Scientist: Which surface of the target does the binder cover?

Colleague: A stretch of loop and strand near the N-terminus of the enamine deaminase RidA from Actinomycetota, plus part of a neighbouring strand. The structures and binding changes we discuss are all computed, not measured.

Scientist: The target sequence is MEPADLPPSPHTLVNPPELGPTPGFSHAVVPAPGRAVHLAGQIASGPGGTLVARDLPDQFGVALDNVVTALRACGGAPEHLVSLTIYTTDVPGYRSAAREIGRAYRARLGRHYPAMALLGVTDLFEPGALVELVGAAVIPDSGPGGTSA

The starting nanobody, numbered sequentially, is DVQLVESGGGLVQAGGSLRVSCAASGRTLSNYAVGWFRQAPGKEREFVAAILFRIGITYYADSVKGRFTISRDSAKNTVYLQMNSLKPEDTAVYYCAAYSAGNGYNYGKEEDYDYWGQGTQVTVSS

Predicted starting complex, target first:
Amino acid sequence: MEPADLPPSPHTLVNPPELGPTPGFSHAVVPAPGRAVHLAGQIASGPGGTLVARDLPDQFGVALDNVVTALRACGGAPEHLVSLTIYTTDVPGYRSAAREIGRAYRARLGRHYPAMALLGVTDLFEPGALVELVGAAVIPDSGPGGTSA
Amino acid sequence: DVQLVESGGGLVQAGGSLRVSCAASGRTLSNYAVGWFRQAPGKEREFVAAILFRIGITYYADSVKGRFTISRDSAKNTVYLQMNSLKPEDTAVYYCAAYSAGNGYNYGKEEDYDYWGQGTQVTVSS
Repeated sequence: MEPADLPPSPHTLVNPPELGPTPGFSHAVVPAPGRAVHLAGQIASGPGGTLVARDLPDQFGVALDNVVTALRACGGAPEHLVSLTIYTTDVPGYRSAAREIGRAYRARLGRHYPAMALLGVTDLFEPGALVELVGAAVIPDSGPGGTSA
Repeated sequence: DVQLVESGGGLVQAGGSLRVSCAASGRTLSNYAVGWFRQAPGKEREFVAAILFRIGITYYADSVKGRFTISRDSAKNTVYLQMNSLKPEDTAVYYCAAYSAGNGYNYGKEEDYDYWGQGTQVTVSS
């Protein structure tokens, strides 16, 4: 998949040198003024509500598609994300698949790296789910006409 | 594109003060990081100070903390560097630079800045 070509985020991404390099995330995001959007956790479910992928990189891609779909339904765009928390039942598998997951990420969010965390959990609610993504966004108040997608 | 023009450089005696300005055109600086760098003869360009234009957060190199103040004027689309207690070691060409704060770059690394002015000379005599 080709990387997404997103405009720069309207938010201010803050990366203090004291905290070191940020490969694939930002240390902090200060949103532009706007409407807050709190997104439910998304797994690799299809329109019928059942899992539609087996392995972790494919589940990550579908889950991220679902995050973007929910955000677009609110009038947002991927560069409006301010945070994305990744829960997985398989941290070692996530590390092993980092290149494939990175391609799935960039295909949807390009080089937009919100405030992020990756955490291992014992289990996820849906049987067979390997990853769940929880996002938050701010859709900016650009006045009449807005810059929202 | 952002076009940056520095002004306000000149000759000042040690212990004195000088303010340099960076006026931007082409785009508003609304969500940009704007930095000042300086280069003395025979030396590498070094970070001086930066401001995140929209939220007003500032950063300073240790060598200028307490002496220099970076600020902005949104109405004039301009960033200022107030330089007090000047030393001969502050003699340099001062450059204004900017990058979009939505890119998440490092404010202290000159390679992360996309737009650069042509510089203004500051000379501090003893």

In the first trial, how would tryptophan in place of the binder's Gly104 change engagement?

Colleague: It is predicted to weaken it greatly. Gly104, in CDR3, hydrogen-bonds through its backbone to the target's Asn15. With tryptophan the binder has no reliable placement, perhaps because the double ring is too bulky.

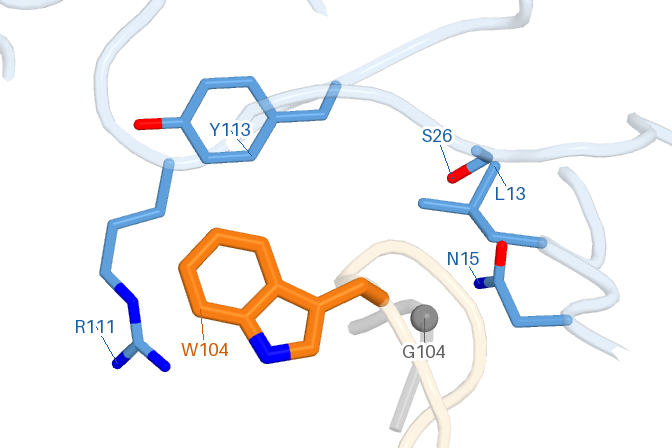
Tryptophan in place of Gly104 near Leu13, Asn15 and Tyr113, with the old side chain gray, the new one orange and target residues blue. Dashes in these pictures mark polar contacts in a single prediction; some don't hold up in repeat predictions, and the text doesn't count them.

Scientist: How does threonine in place of the binder's Ala101 compare with the starting design?

Colleague: Modelled binding is far weaker. Ala101 rests against the target's Thr12 and pairs backbones with Leu13. The variant has no dependable pose, which suggests that a branched side chain crowds this close approach.

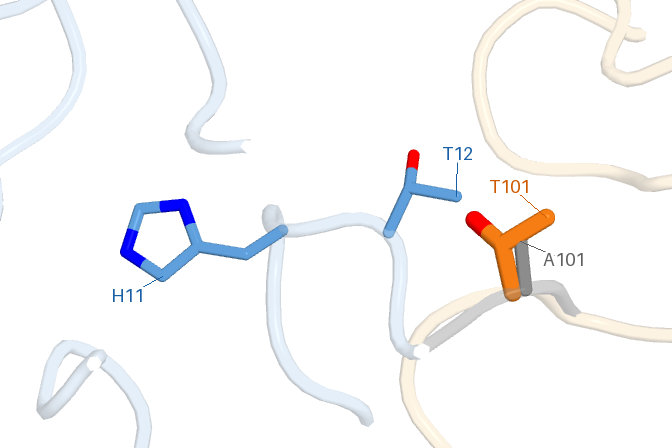
Threonine in place of Ala101, beside the target's His11 and Thr12.

Scientist: Next come three CDR3 replacements: aspartate in place of Gly102, tyrosine in place of Asn103 and leucine in place of Tyr107. Do they favour binding?

Colleague: The prediction strongly disfavours them. Gly102 and Asn103 graze the target around Leu13, and Tyr107 leans on its Pro17. Afterwards the docking is uncertain, and no single replacement can be blamed.

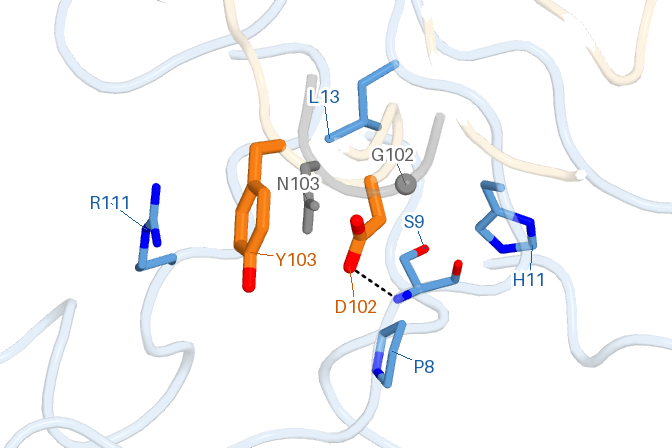
Aspartate in place of Gly102 and tyrosine in place of Asn103, near the target's Pro8, Ser9, His11 and Leu13.

Scientist: What does valine in place of Tyr107 do to engagement on its own?

Colleague: It strengthens predicted engagement, giving the best design so far. Valine gives up the contact with the target's Pro17 and makes no lasting new one, so the contacts don't explain the gain.

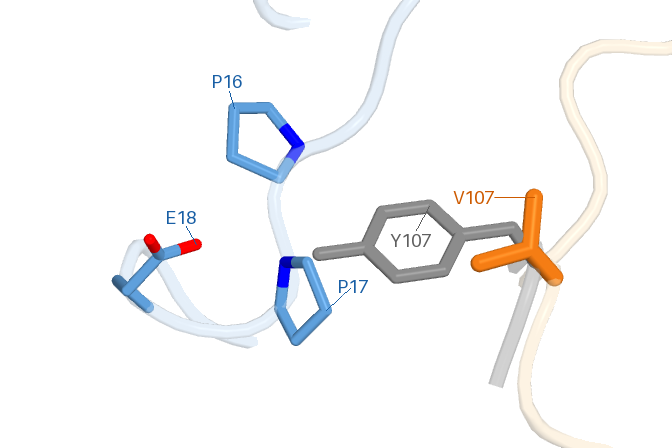
Valine in place of Tyr107, near the target's Pro16, Pro17 and Glu18.

Scientist: Keeping Val107, how does the binder fare with isoleucine in place of Leu52 and leucine in place of Lys109?

Colleague: It is expected to bind far more weakly. Leu52, in CDR2, lies against the target's Thr12, while Lys109, in CDR3, has no regular partner. The pair leaves no trustworthy pose to explain the loss.

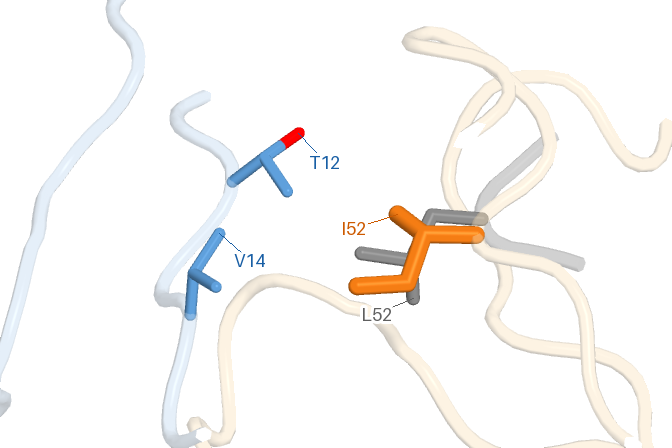
Isoleucine in place of Leu52, with the target's Thr12 and Val14.

Scientist: Do histidine in place of Gly104 and lysine in place of Tyr105 favour binding?

Colleague: They do in the prediction, and both carry forward. Where Gly104 bonded to the target's Asn15, His104 hydrogen-bonds to Thr22 and the backbones of Thr22 and Phe25, and nestles against Thr22 and Tyr113. Lys105 skims Asn15, whereas tyrosine had no stable contact. The binder's Gly102 also gains a backbone bond to Ser9, and its Asn103 settles against Pro8. Histidine is smaller than tryptophan and can both donate and accept hydrogen bonds, which may suit this site, though its share of the gain isn't isolated.

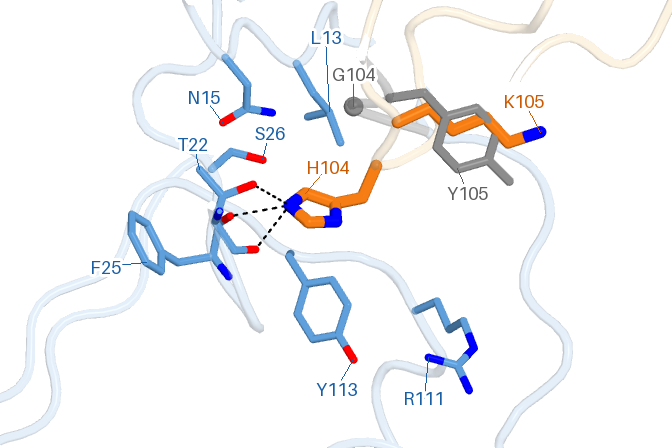
Histidine in place of Gly104 and lysine in place of Tyr105, near the target's Asn15, Thr22, Phe25 and Tyr113.

Scientist: How would leucine in place of both Ile55 and Lys109 change engagement?

Colleague: Computed engagement stays about the same, so neither is kept. At position 55, in CDR2, either isomer covers the target's Thr12 and Val30, and position 109 stays uninvolved. The binder's Leu52 slips off Thr12 and its Arg54 off Ala32, apparently at little cost.

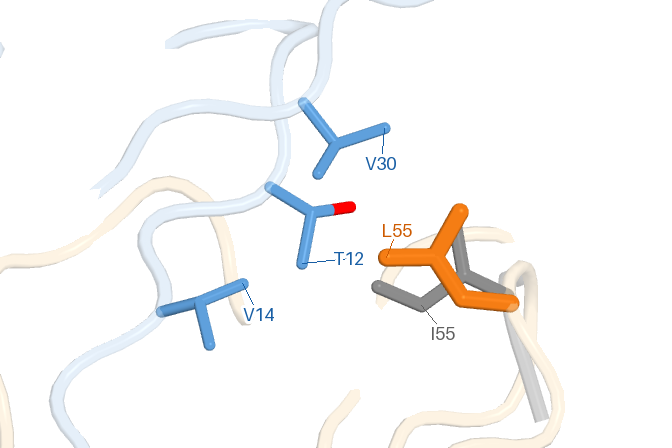
Leucine in place of Ile55, with the target's Thr12, Val14 and Val30.

Scientist: How does serine in place of the binder's Asn31 compare with the best design so far?

Colleague: It is predicted to bind far more weakly. This CDR1 amide hydrogen-bonds to the target's Thr12 and the backbones of Ser9, Pro10 and His11. Serine holds none of these, probably because it is too short.

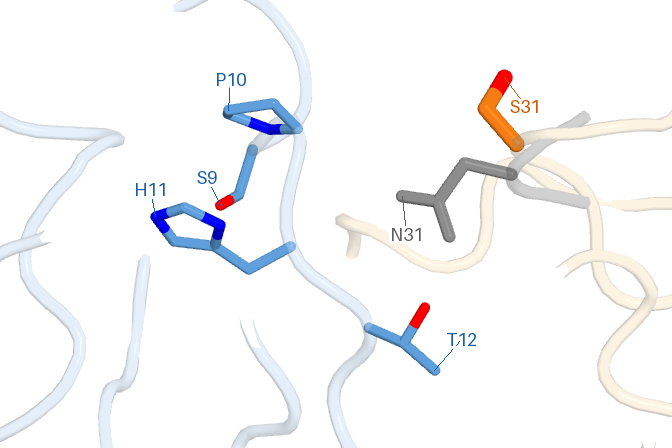
Serine in place of Asn31, beside the target's Ser9, Pro10, His11 and Thr12.

Scientist: Does methionine in place of Val107 favour binding?

Colleague: The model disfavours it, so valine stays. Methionine only brushes the target's Asn15, where valine had no firm contact. The binder's Leu52 gains Val14 and its Tyr59 gains Pro16, so the contacts don't account for the decline.

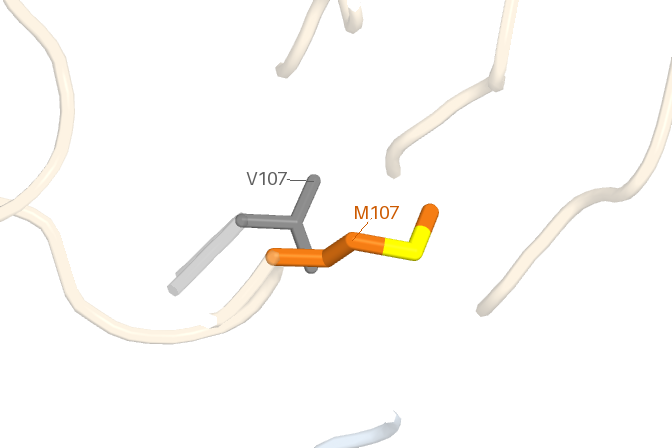
Methionine in place of Val107, with no target residue close enough to be drawn.

Scientist: How would engagement change with histidine in place of both Ser100 and Asn106, plus methionine in place of Val107?

Colleague: It strengthens in the prediction, and all three join the best design so far. His100 meets the target's Pro8, as serine did. Positions 106 and 107 previously held nothing steadily. Now His106 lies against Asn15 and Pro17 and hydrogen-bonds to the backbones of Pro16 and Leu19, while Met107 pairs backbones with Asn15 and covers both prolines.

The binder's Phe47 also reaches Pro17, Tyr59 reaches Pro16 and Leu52 reaches Val14, although Asn31 loses its bonds to Pro10, His11 and Thr12. Proline rings offer good nonpolar surface, but methionine alone was unfavourable, so it seems to need one or both histidines.

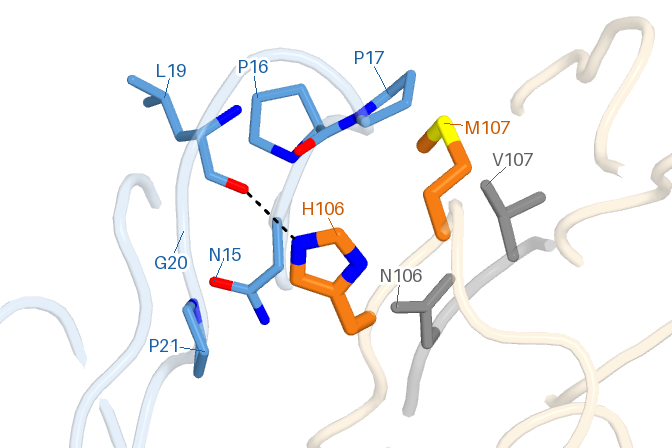
Histidine in place of Asn106 and methionine in place of Val107, along the target's Asn15, Pro16, Pro17 and Leu19.

Scientist: How does the binder compare with aspartate in place of Gly56 and valine in place of Asn103?

Colleague: Expected binding is much the same, and neither is adopted. Position 56, in CDR2, has no steady partner either way. Valine sits against the target's Pro8 as asparagine did, and the binder's His104 adds a contact with Ser26.

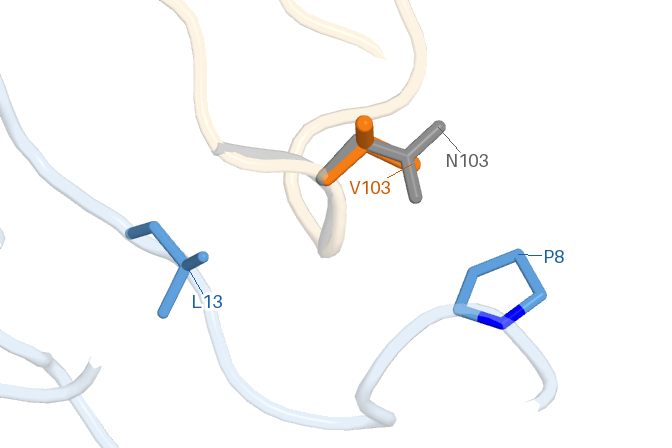
Valine in place of Asn103, near the target's Pro8 and Leu13.

Scientist: Does isoleucine in place of Leu52, by itself, favour binding or disfavour it?

Colleague: Neither, the prediction suggests, so leucine remains. Isoleucine keeps the target's Thr12 but loses Val14. New hydrogen bonds, from the binder's Arg54 to the Pro10 backbone and from His106 to the Gly20 backbone, may compensate.

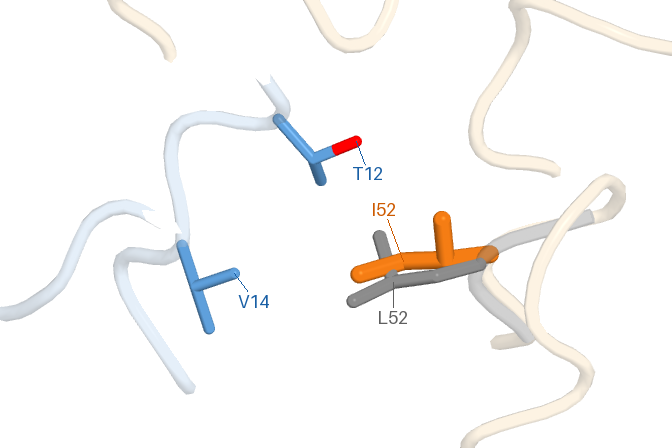
Isoleucine in place of Leu52, beside the target's Thr12 and Val14.

Scientist: What does valine in place of Asn103 alone do to engagement?

Colleague: Modelled engagement is about unchanged, and asparagine stays. Both touch the target's Pro8, so the amide seems dispensable. His104 again picks up Ser26, without evident benefit.

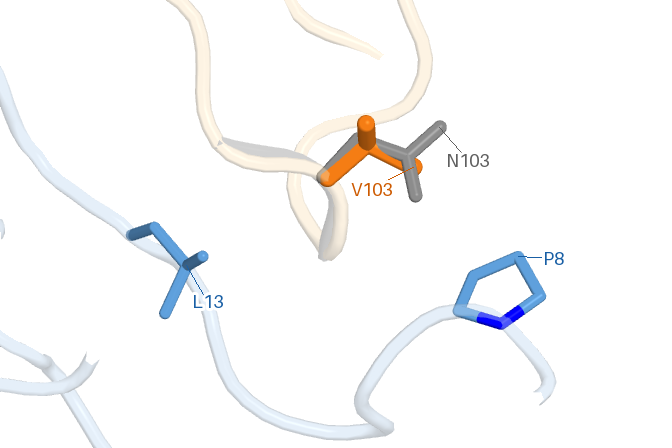
Valine in place of Asn103, with the target's Pro8 and Leu13.

Scientist: And how does leucine in place of Lys109 alone compare?

Colleague: It is predicted to bind about as well, and isn't kept. Neither side chain engages the target steadily. This replacement and Ile52 are each tolerated now, so their earlier joint loss may reflect the pairing or the older CDR3.

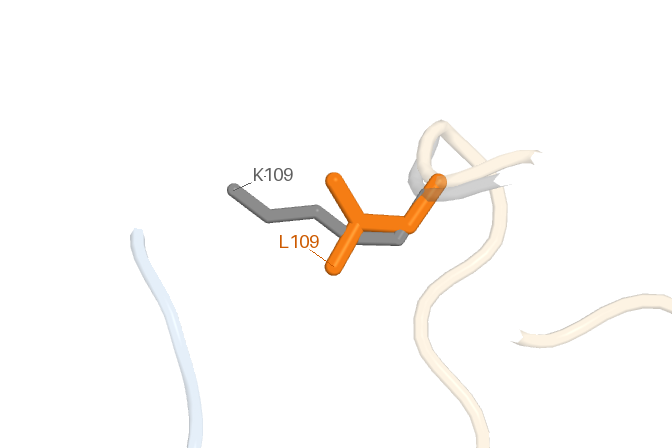
Leucine in place of Lys109, with no target residue near enough to be drawn.

Scientist: Do serine in place of His100 and glycine in place of Ala101 favour binding?

Colleague: They are heavily disfavoured in the model. Serine loses the target's Pro8, and glycine trades alanine's Thr12 contact and Leu13 backbone bond for glancing touches. Earlier designs managed with Ser100, so I suspect the missing methyl group and a floppier backbone, though the replacements aren't separated.

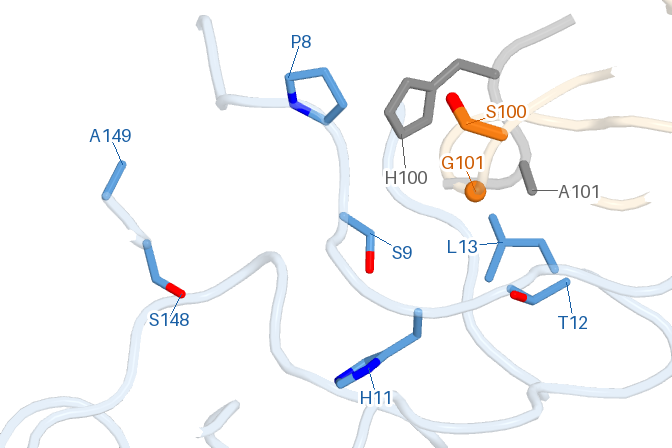
Serine in place of His100 and glycine in place of Ala101, near the target's Pro8, His11, Thr12 and Leu13.

Scientist: How would engagement change with isoleucine in place of Leu52, leucine in place of Ile55 and valine in place of Asn103?

Colleague: Hardly at all in the prediction, so none is retained. Position 52 keeps the target's Thr12 but drops Val14, position 55 adds Thr12 to Val30, and position 103 keeps Pro8. The binder's His104 gains Ser26, while His106 exchanges its Pro17 contact for a bond to the Gly20 backbone. These small shifts appear to balance.

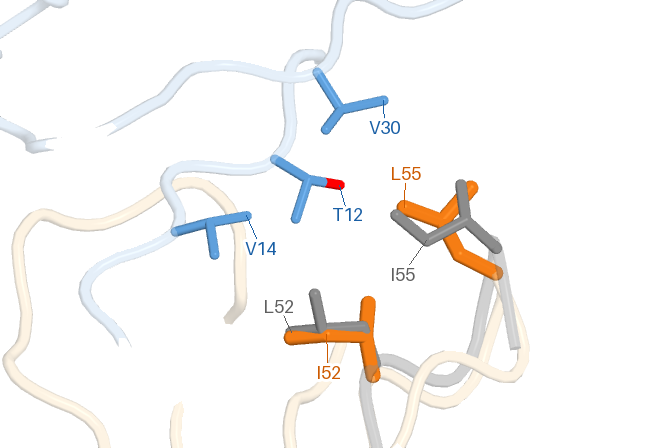
Isoleucine in place of Leu52 and leucine in place of Ile55, with the target's Thr12, Val14 and Val30.

Scientist: Which design is best overall?

Colleague: The one carrying His100, His104, Lys105, His106 and Met107. It has a confidently modelled interface and far better predicted binding than the start.

Its sequence is DVQLVESGGGLVQAGGSLRVSCAASGRTLSNYAVGWFRQAPGKEREFVAAILFRIGITYYADSVKGRFTISRDSAKNTVYLQMNSLKPEDTAVYYCAAYHAGNHKHMGKEEDYDYWGQGTQVTVSS

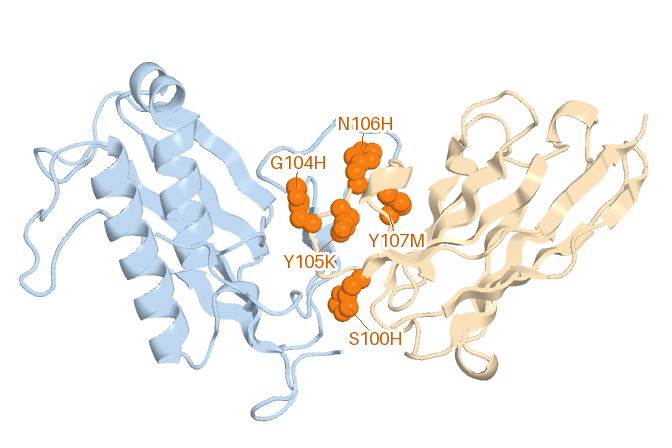
The whole final complex, with the target pale blue, the binder pale orange and side chains that differ from the start as orange spheres.

Scientist: So what does this target want from a binder?

Colleague: The predictions favour a CDR3 that follows the target's backbone, hydrogen-bonding to Ser9, Leu13 and Asn15, with a small alanine at binder position 101. They favour polar rings at 104 and 106 to bond with the target's loop from Pro16 to Phe25. In that company, Met107, Phe47 and Tyr59 supply nonpolar cover for the target's Pro16 and Pro17.

In CDR2, leucine or isoleucine at 52 and 55 suits the target's Thr12 and Val30, alongside hydrogen bonds from Arg54. Binder positions 56, 103 and 109 look tolerant in the later designs. The predictions argue against tryptophan at 104, threonine at 101, glycine there together with Ser100, methionine at 107 without the accompanying histidines, and shortening Asn31 while it holds its hydrogen-bond network.